# Minibinder design against a phage NLPC/P60 endopeptidase

The target is an NLPC/P60 domain endopeptidase from unclassified Caudoviricetes.

Target sequence: MNVGEAYHAGYDCAHGVATEYASIGVDLGDTFDCDHFSIMFVRRLRKIFHRVDTPRDWDLIVMRKGSNQPHVGVMRYRRVKHNHGVGASGAVVSDNLGYIKRIYPNVTYWRLNDHSNISPDRLGRDD

Starting binder sequence: NKKEKEKVIAEFVKELIKLLKKFGMNSPKSIKANIAEMKRRVKRKKPKNAKELRKFLERLLKFWRKDLRQMFLTKEQLKKLQ

All structures and outcomes here are computed rather than measured, with effects on binding inferred by scoring the interfaces of predicted complexes.

## Around target residues Phe37 to Met40

The first candidate carries Asn34→Asp in binder helix 2 and is far superior by the score to the starting sequence. Asn34 rests against target Ser38 and hydrogen-bonds to the Ile39 backbone. Aspartate keeps these contacts, packs against Ile39 and also bonds to the Met40 backbone. These target residues begin a helix, where exposed backbone NH groups probably favor a carboxylate. This candidate becomes the parent sequence.

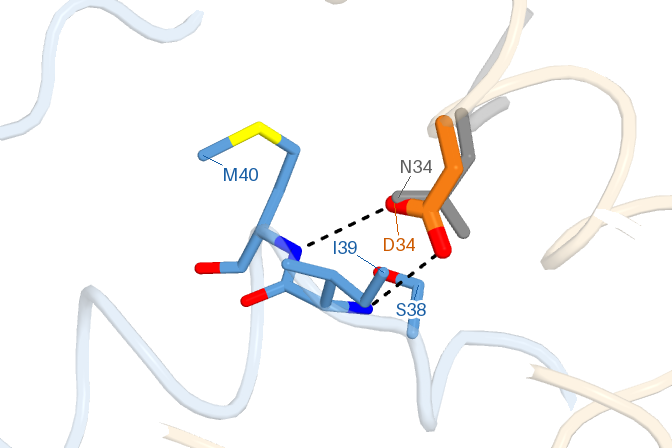
Asn34→Asp, with the old side chain in gray, the new one in orange, and target Ser38, Ile39 and Met40 in blue. Each close-up shows one of several predicted models, with close polar atoms joined by dashes; the text goes by what most predictions agree on, which may be fewer bonds.

Asp34→Leu/Asp67→Tyr is far inferior by the score. The binder cannot be placed with confidence. Leucine cannot make Asp34's side-chain hydrogen bonds, and tyrosine in helix 3 cannot replace Asp67's salt bridges to target Arg43 and Arg46. Either loss could be responsible.

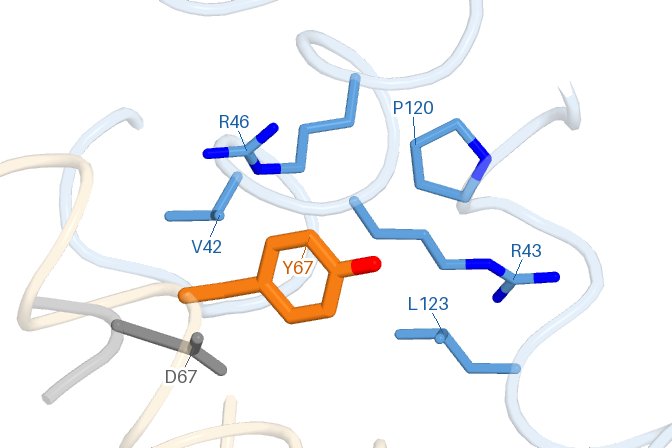
Asp67→Tyr beside target Val42, Arg43 and Arg46.

With Lys22→Thr/Met25→Ala, the score is far inferior to the parent's. Binder position 22, in helix 1, only grazes the target before and after. Met25, in the following loop, lies against target Phe37, Ser38, Ile39, Val42 and Pro70, whereas alanine scarcely reaches Phe37. Uncovering this largely nonpolar patch is the likelier cause.

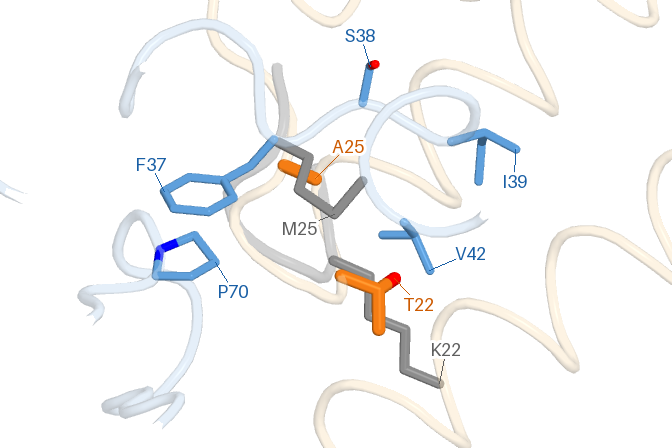
Lys22→Thr/Met25→Ala with target Phe37, Ser38, Ile39, Val42 and Pro70.

Lys7→Ala/Asp34→Asn is also far inferior. Position 7 in binder helix 1 has no stable target contact with either residue. Restoring asparagine removes the bond to the target's Met40 backbone, and the binder shifts, gaining backbone hydrogen bonds to target Arg64 and Asn106 but losing packing on Ile39. This mirrors the first candidate and points to position 34.

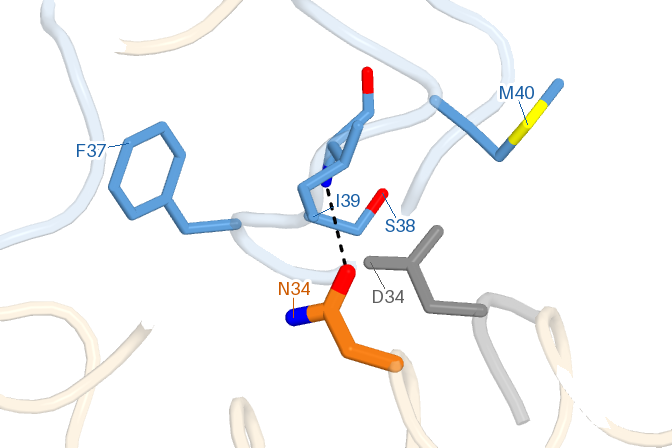
Asp34→Asn next to target Phe37, Ser38, Ile39 and Met40.

By the score, Lys22→Glu/Met25→Gln is much inferior to the parent sequence. Glu22 gains a backbone hydrogen bond to target Arg64. Gln25 touches target Phe37 and bonds to its backbone, but gives up methionine's other packing. The new polar contacts seem a poor exchange for nonpolar coverage.

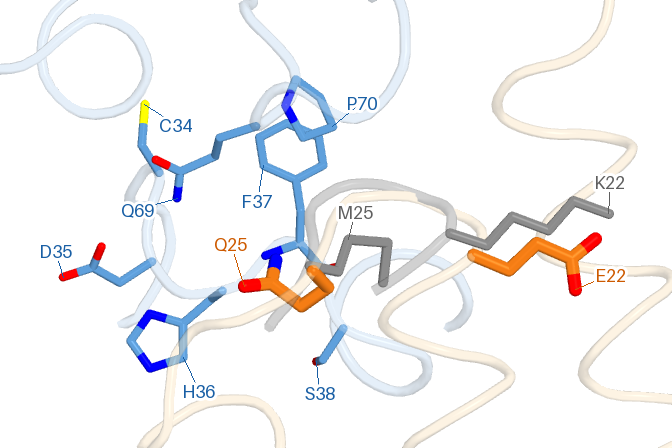
Lys22→Glu/Met25→Gln with target Cys34 through Ser38, Gln69 and Pro70.

Trp64→Tyr, in binder helix 3, is inferior by the score. Tryptophan covers target Ile39 and Met40, while tyrosine meets Ile39 and Arg43. The smaller, more polar ring probably shields this hydrophobic end of the target helix less well.

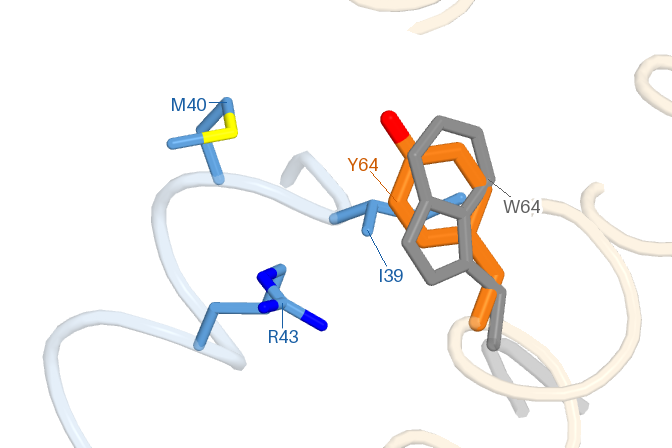
Trp64→Tyr against target Ile39, Met40 and Arg43.

## Binder helix 3 and the interface loops

Gln70→His gives a far inferior score. In helix 3, Gln70 leans on target Arg46 and makes a backbone hydrogen bond to Arg51. Histidine keeps both and adds packing against Arg51 and Trp110, so the local contacts do not explain the result. Losses elsewhere may matter, including binder Asp34's bond to target Met40.

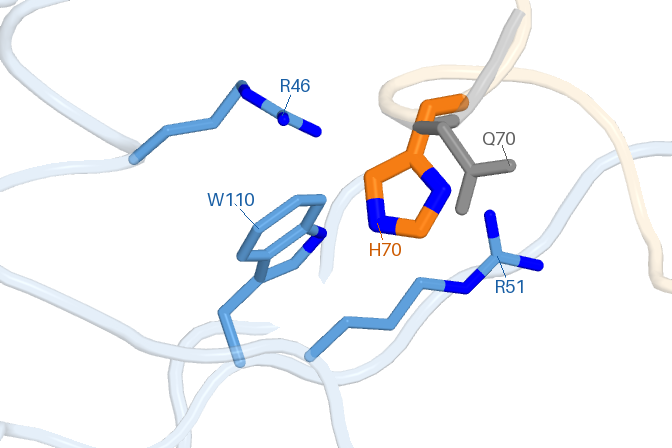
Gln70→His among target Arg46, Arg51 and Trp110.

The candidate with Met25→Gln/Leu73→Met is inferior by the score. Gln25 bonds to the target's Phe37 backbone and touches Phe37 and Ser38, but no longer reaches Ile39, Val42 or Pro70. Binder loop position 73 keeps its backbone hydrogen bond to target Arg51, which makes position 25 the more likely cause.

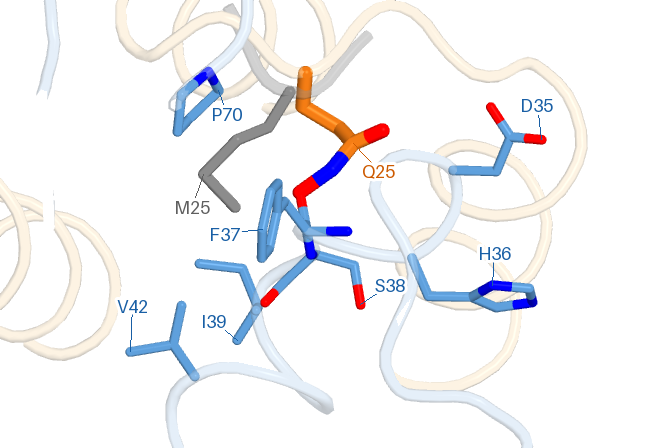
Met25→Gln with target Asp35 through Ile39, Val42 and Pro70.

Met25→Gln alone is far inferior to the parent sequence. Its contacts shrink to target Phe37, and binder Leu68 again loses target Val42. Glutamine is about as long as methionine, so this site appears to need hydrophobic character as well as reach. The contacts do not clearly explain why the penalty is milder alongside Leu73→Met.

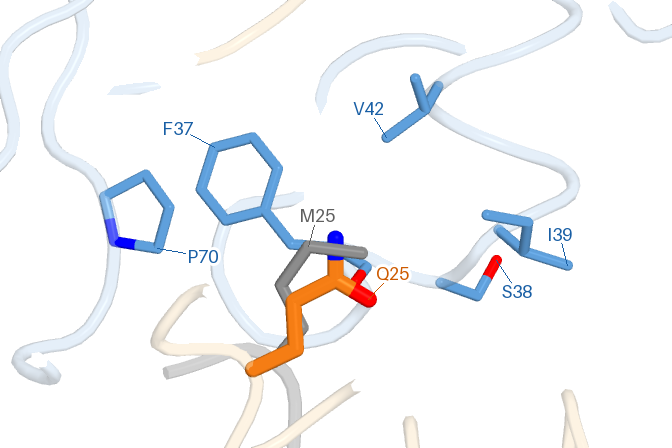
Met25→Gln facing target Phe37, Ser38, Ile39, Val42 and Pro70.

The score for Phe72→Trp, at the end of helix 3, is far inferior. Phenylalanine nestles among target Phe37, Val42, Val62, Arg64 and Pro70. Tryptophan loses Phe37 and Pro70, and neighboring binder Met71 loses target Val62. The indole may be too bulky to seat in the same way.

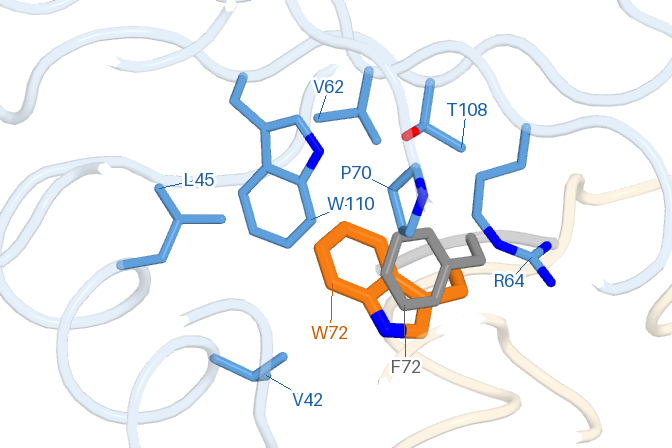
Phe72→Trp with nearby target residues including Val42, Val62, Arg64 and Pro70.

Arg69→Lys/Thr74→Tyr proves far inferior by the score. In the parent, Arg69 of helix 3 only brushes target Arg51, and loop residue Thr74 lightly meets target Arg51, Pro105 and Asn106. The candidate has no reliable docked arrangement, and such faint original contacts do not explain why.

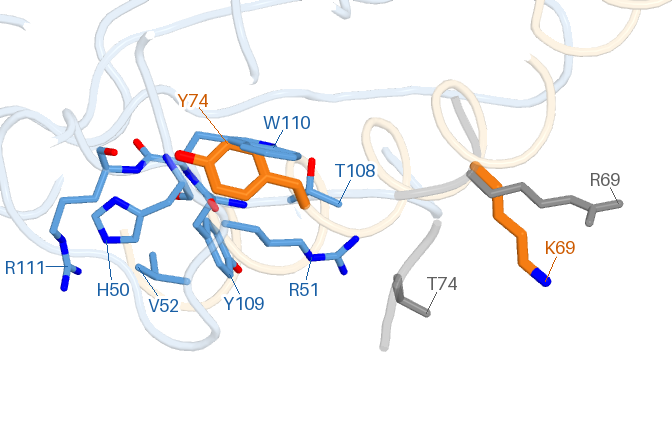
Arg69→Lys/Thr74→Tyr overlaid on the parent's pose, near target Arg51, Thr108 and Trp110.

Leu73→Asn/Gln77→Glu is likewise far inferior. In the parent, Leu73 makes a backbone hydrogen bond to target Arg51, and Gln77 in helix 4 bonds to target Asn106. The new complex is too uncertain to interpret, though losing a nonpolar side chain or an amide donor could unsettle this end of the binder.

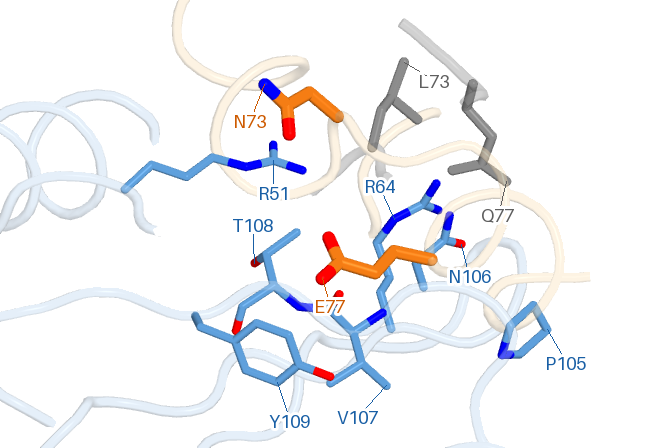
Leu73→Asn/Gln77→Glu overlaid on the parent's pose, with target Arg51, Arg64 and Pro105 through Tyr109.

## Along the target helix from Ile39 to Arg46

Leu20→Ala/Gln70→Asp is superior by the score. Alanine in binder helix 1 gives up leucine's contact with target Ile39. Asp70 keeps the backbone bond to target Arg51 and turns simple packing against Arg46 into a salt bridge, while binder Trp64 gains contact with target Arg43. Charge pairing is a plausible explanation, although neither replacement is tested alone. Both enter the parent sequence.

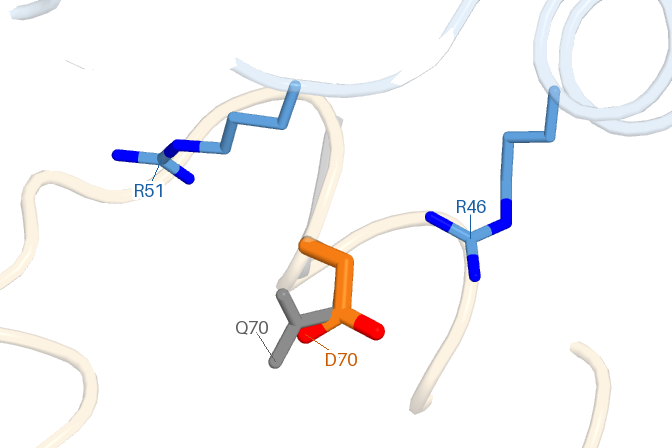
Gln70→Asp beside target Arg46 and Arg51.

Against this new parent, Ala33→Ile/Met71→Phe has a superior score. In helix 2, Ala33 hardly reaches target Met40, whereas isoleucine lies against His36, Ser38 and Met40. In helix 3, Phe71 retains methionine's packing with target Val42, Leu45, Val62 and Trp110 and its backbone bond to Thr108. It adds target Arg46 and Phe37, the latter no longer touched by binder Phe72. Fuller packing at either site could account for the gain, and both replacements are carried forward.

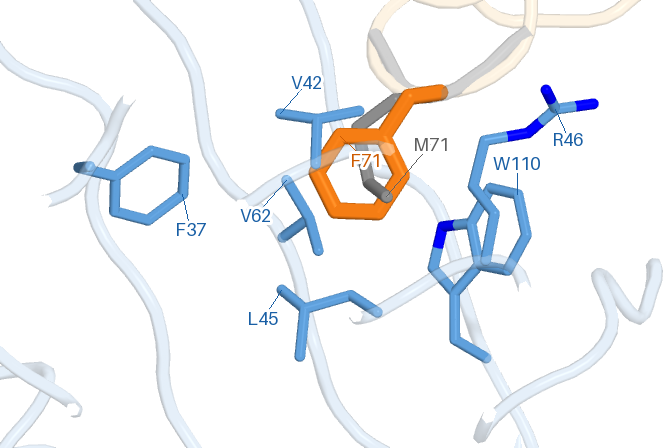
Met71→Phe among target Phe37, Val42, Leu45, Arg46, Val62 and Trp110.

Glu37→Tyr, in binder helix 2, is inferior by the score. Tyrosine keeps glutamate's contact with target Met40 and adds Arg43, but binder Trp64 loses Met40. The ring may compete with Trp64, and removing a negative charge near target Arg43 may also be unfavorable.

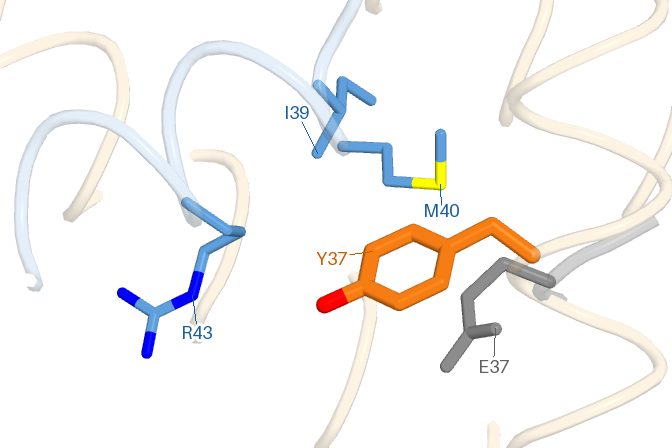
Glu37→Tyr near target Ile39, Met40 and Arg43.

## The target's Ser67 loop and the pocket around Val42

With Gly24→Asn, the candidate is inferior to the parent sequence. This binder loop glycine only skims target Ser67 through Pro70. Asparagine packs against Ser67, Asn68 and Gln69 and bonds to the Ser67 and Asn68 backbones, while binder Phe71 loses target Arg46. The added contacts do not explain the decline, but the loop may rely on glycine's conformational freedom.

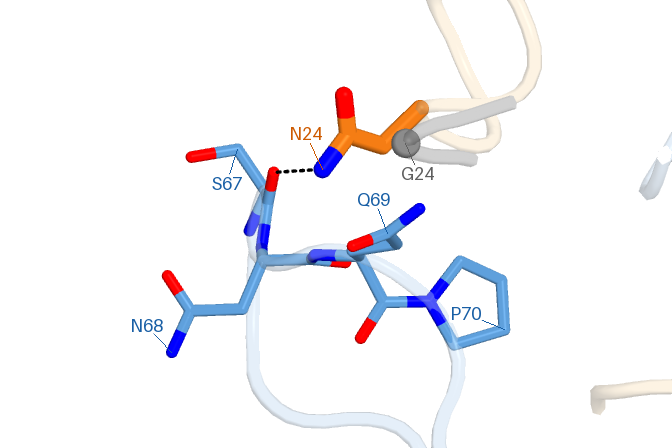
Gly24→Asn alongside target Ser67, Asn68, Gln69 and Pro70.

Gly24→Asn/Thr74→Asp is also inferior by the score. Asn24 meets the same target loop, now without the hydrogen bonds, and Asp74, like threonine, stays at the fringe near target Arg51, Val107 and Thr108. Binder Phe71 again loses target Arg46, and binder Phe72 loses target Val42, suggesting that Asn24 may disturb how these rings sit.

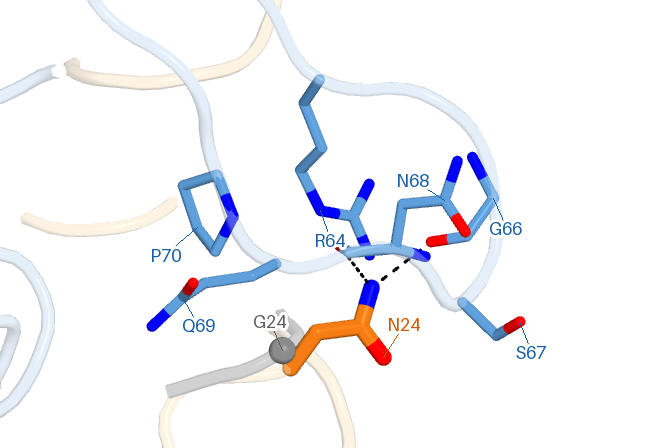
Gly24→Asn with target Arg64 and Gly66 through Pro70.

Phe71→Val yields an inferior score. Valine keeps contact with target Val42, Arg46 and Trp110 and the backbone bond to Thr108, but falls short of Phe37, Leu45 and Val62. The pocket appears to favor a larger hydrophobic side chain.

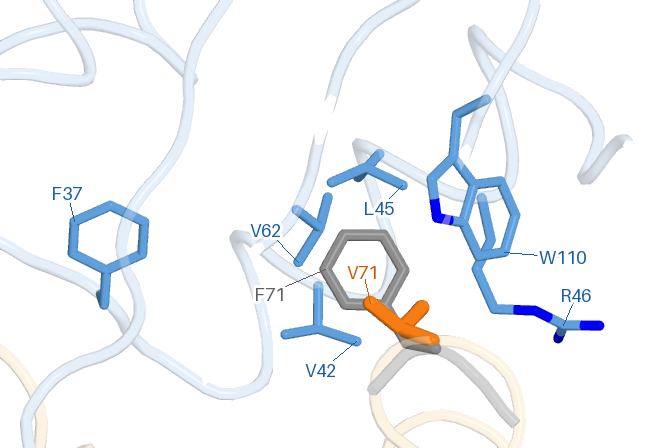
Phe71→Val among target Phe37, Val42, Leu45, Arg46, Val62 and Trp110.

## The whole interface

The best design combines Leu20→Ala/Ala33→Ile/Asn34→Asp/Gln70→Asp/Met71→Phe. It is far superior by the score to the starting sequence, and its interface is predicted with confidence.

Final binder sequence: NKKEKEKVIAEFVKELIKLAKKFGMNSPKSIKIDIAEMKRRVKRKKPKNAKELRKFLERLLKFWRKDLRDFFLTKEQLKKLQ

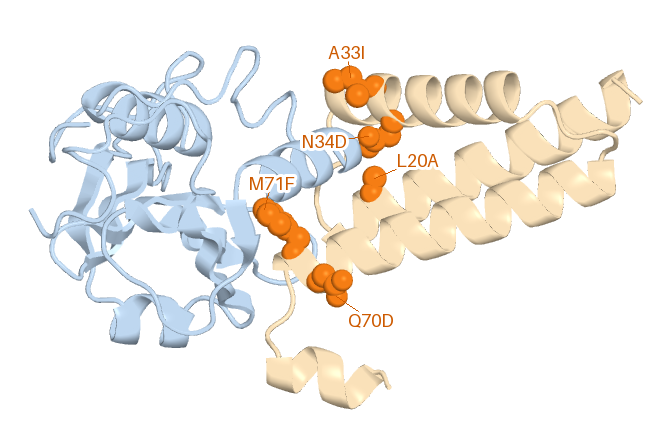
The final complex, with the target in pale blue, the binder in pale orange, and side chains that differ from the start as orange spheres.

The predictions favor a binder with a hydrophobic center and well-placed carboxylates. The clearest gain comes from binder Asp34, which bonds to the backbone at the start of the target's Ile39 helix. Further along that helix, target Arg43 and Arg46 pair with binder Asp67. Binder Asp70 plausibly suits this basic area too, although its salt bridge does not persist in the final model.

For the target's nonpolar surface, the predictions favor methionine at binder position 25, tryptophan at 64 and phenylalanine at 71 and 72. Together these cover target Phe37, Ile39, Met40, Val42, Leu45, Val62, Pro70 and Trp110. Isoleucine at binder position 33 extends this packing, though its separate contribution is unknown.

The models argue against a neutral residue at binder position 34, a short or polar one at 25, tyrosine at 37 or 64, histidine at 70, valine at 71 and tryptophan at 72. They also favor keeping Gly24 and treating the binder's stretch from 69 to 77 cautiously. Extra contacts at the rim bring no predicted benefit in these candidates when central packing is lost along with them.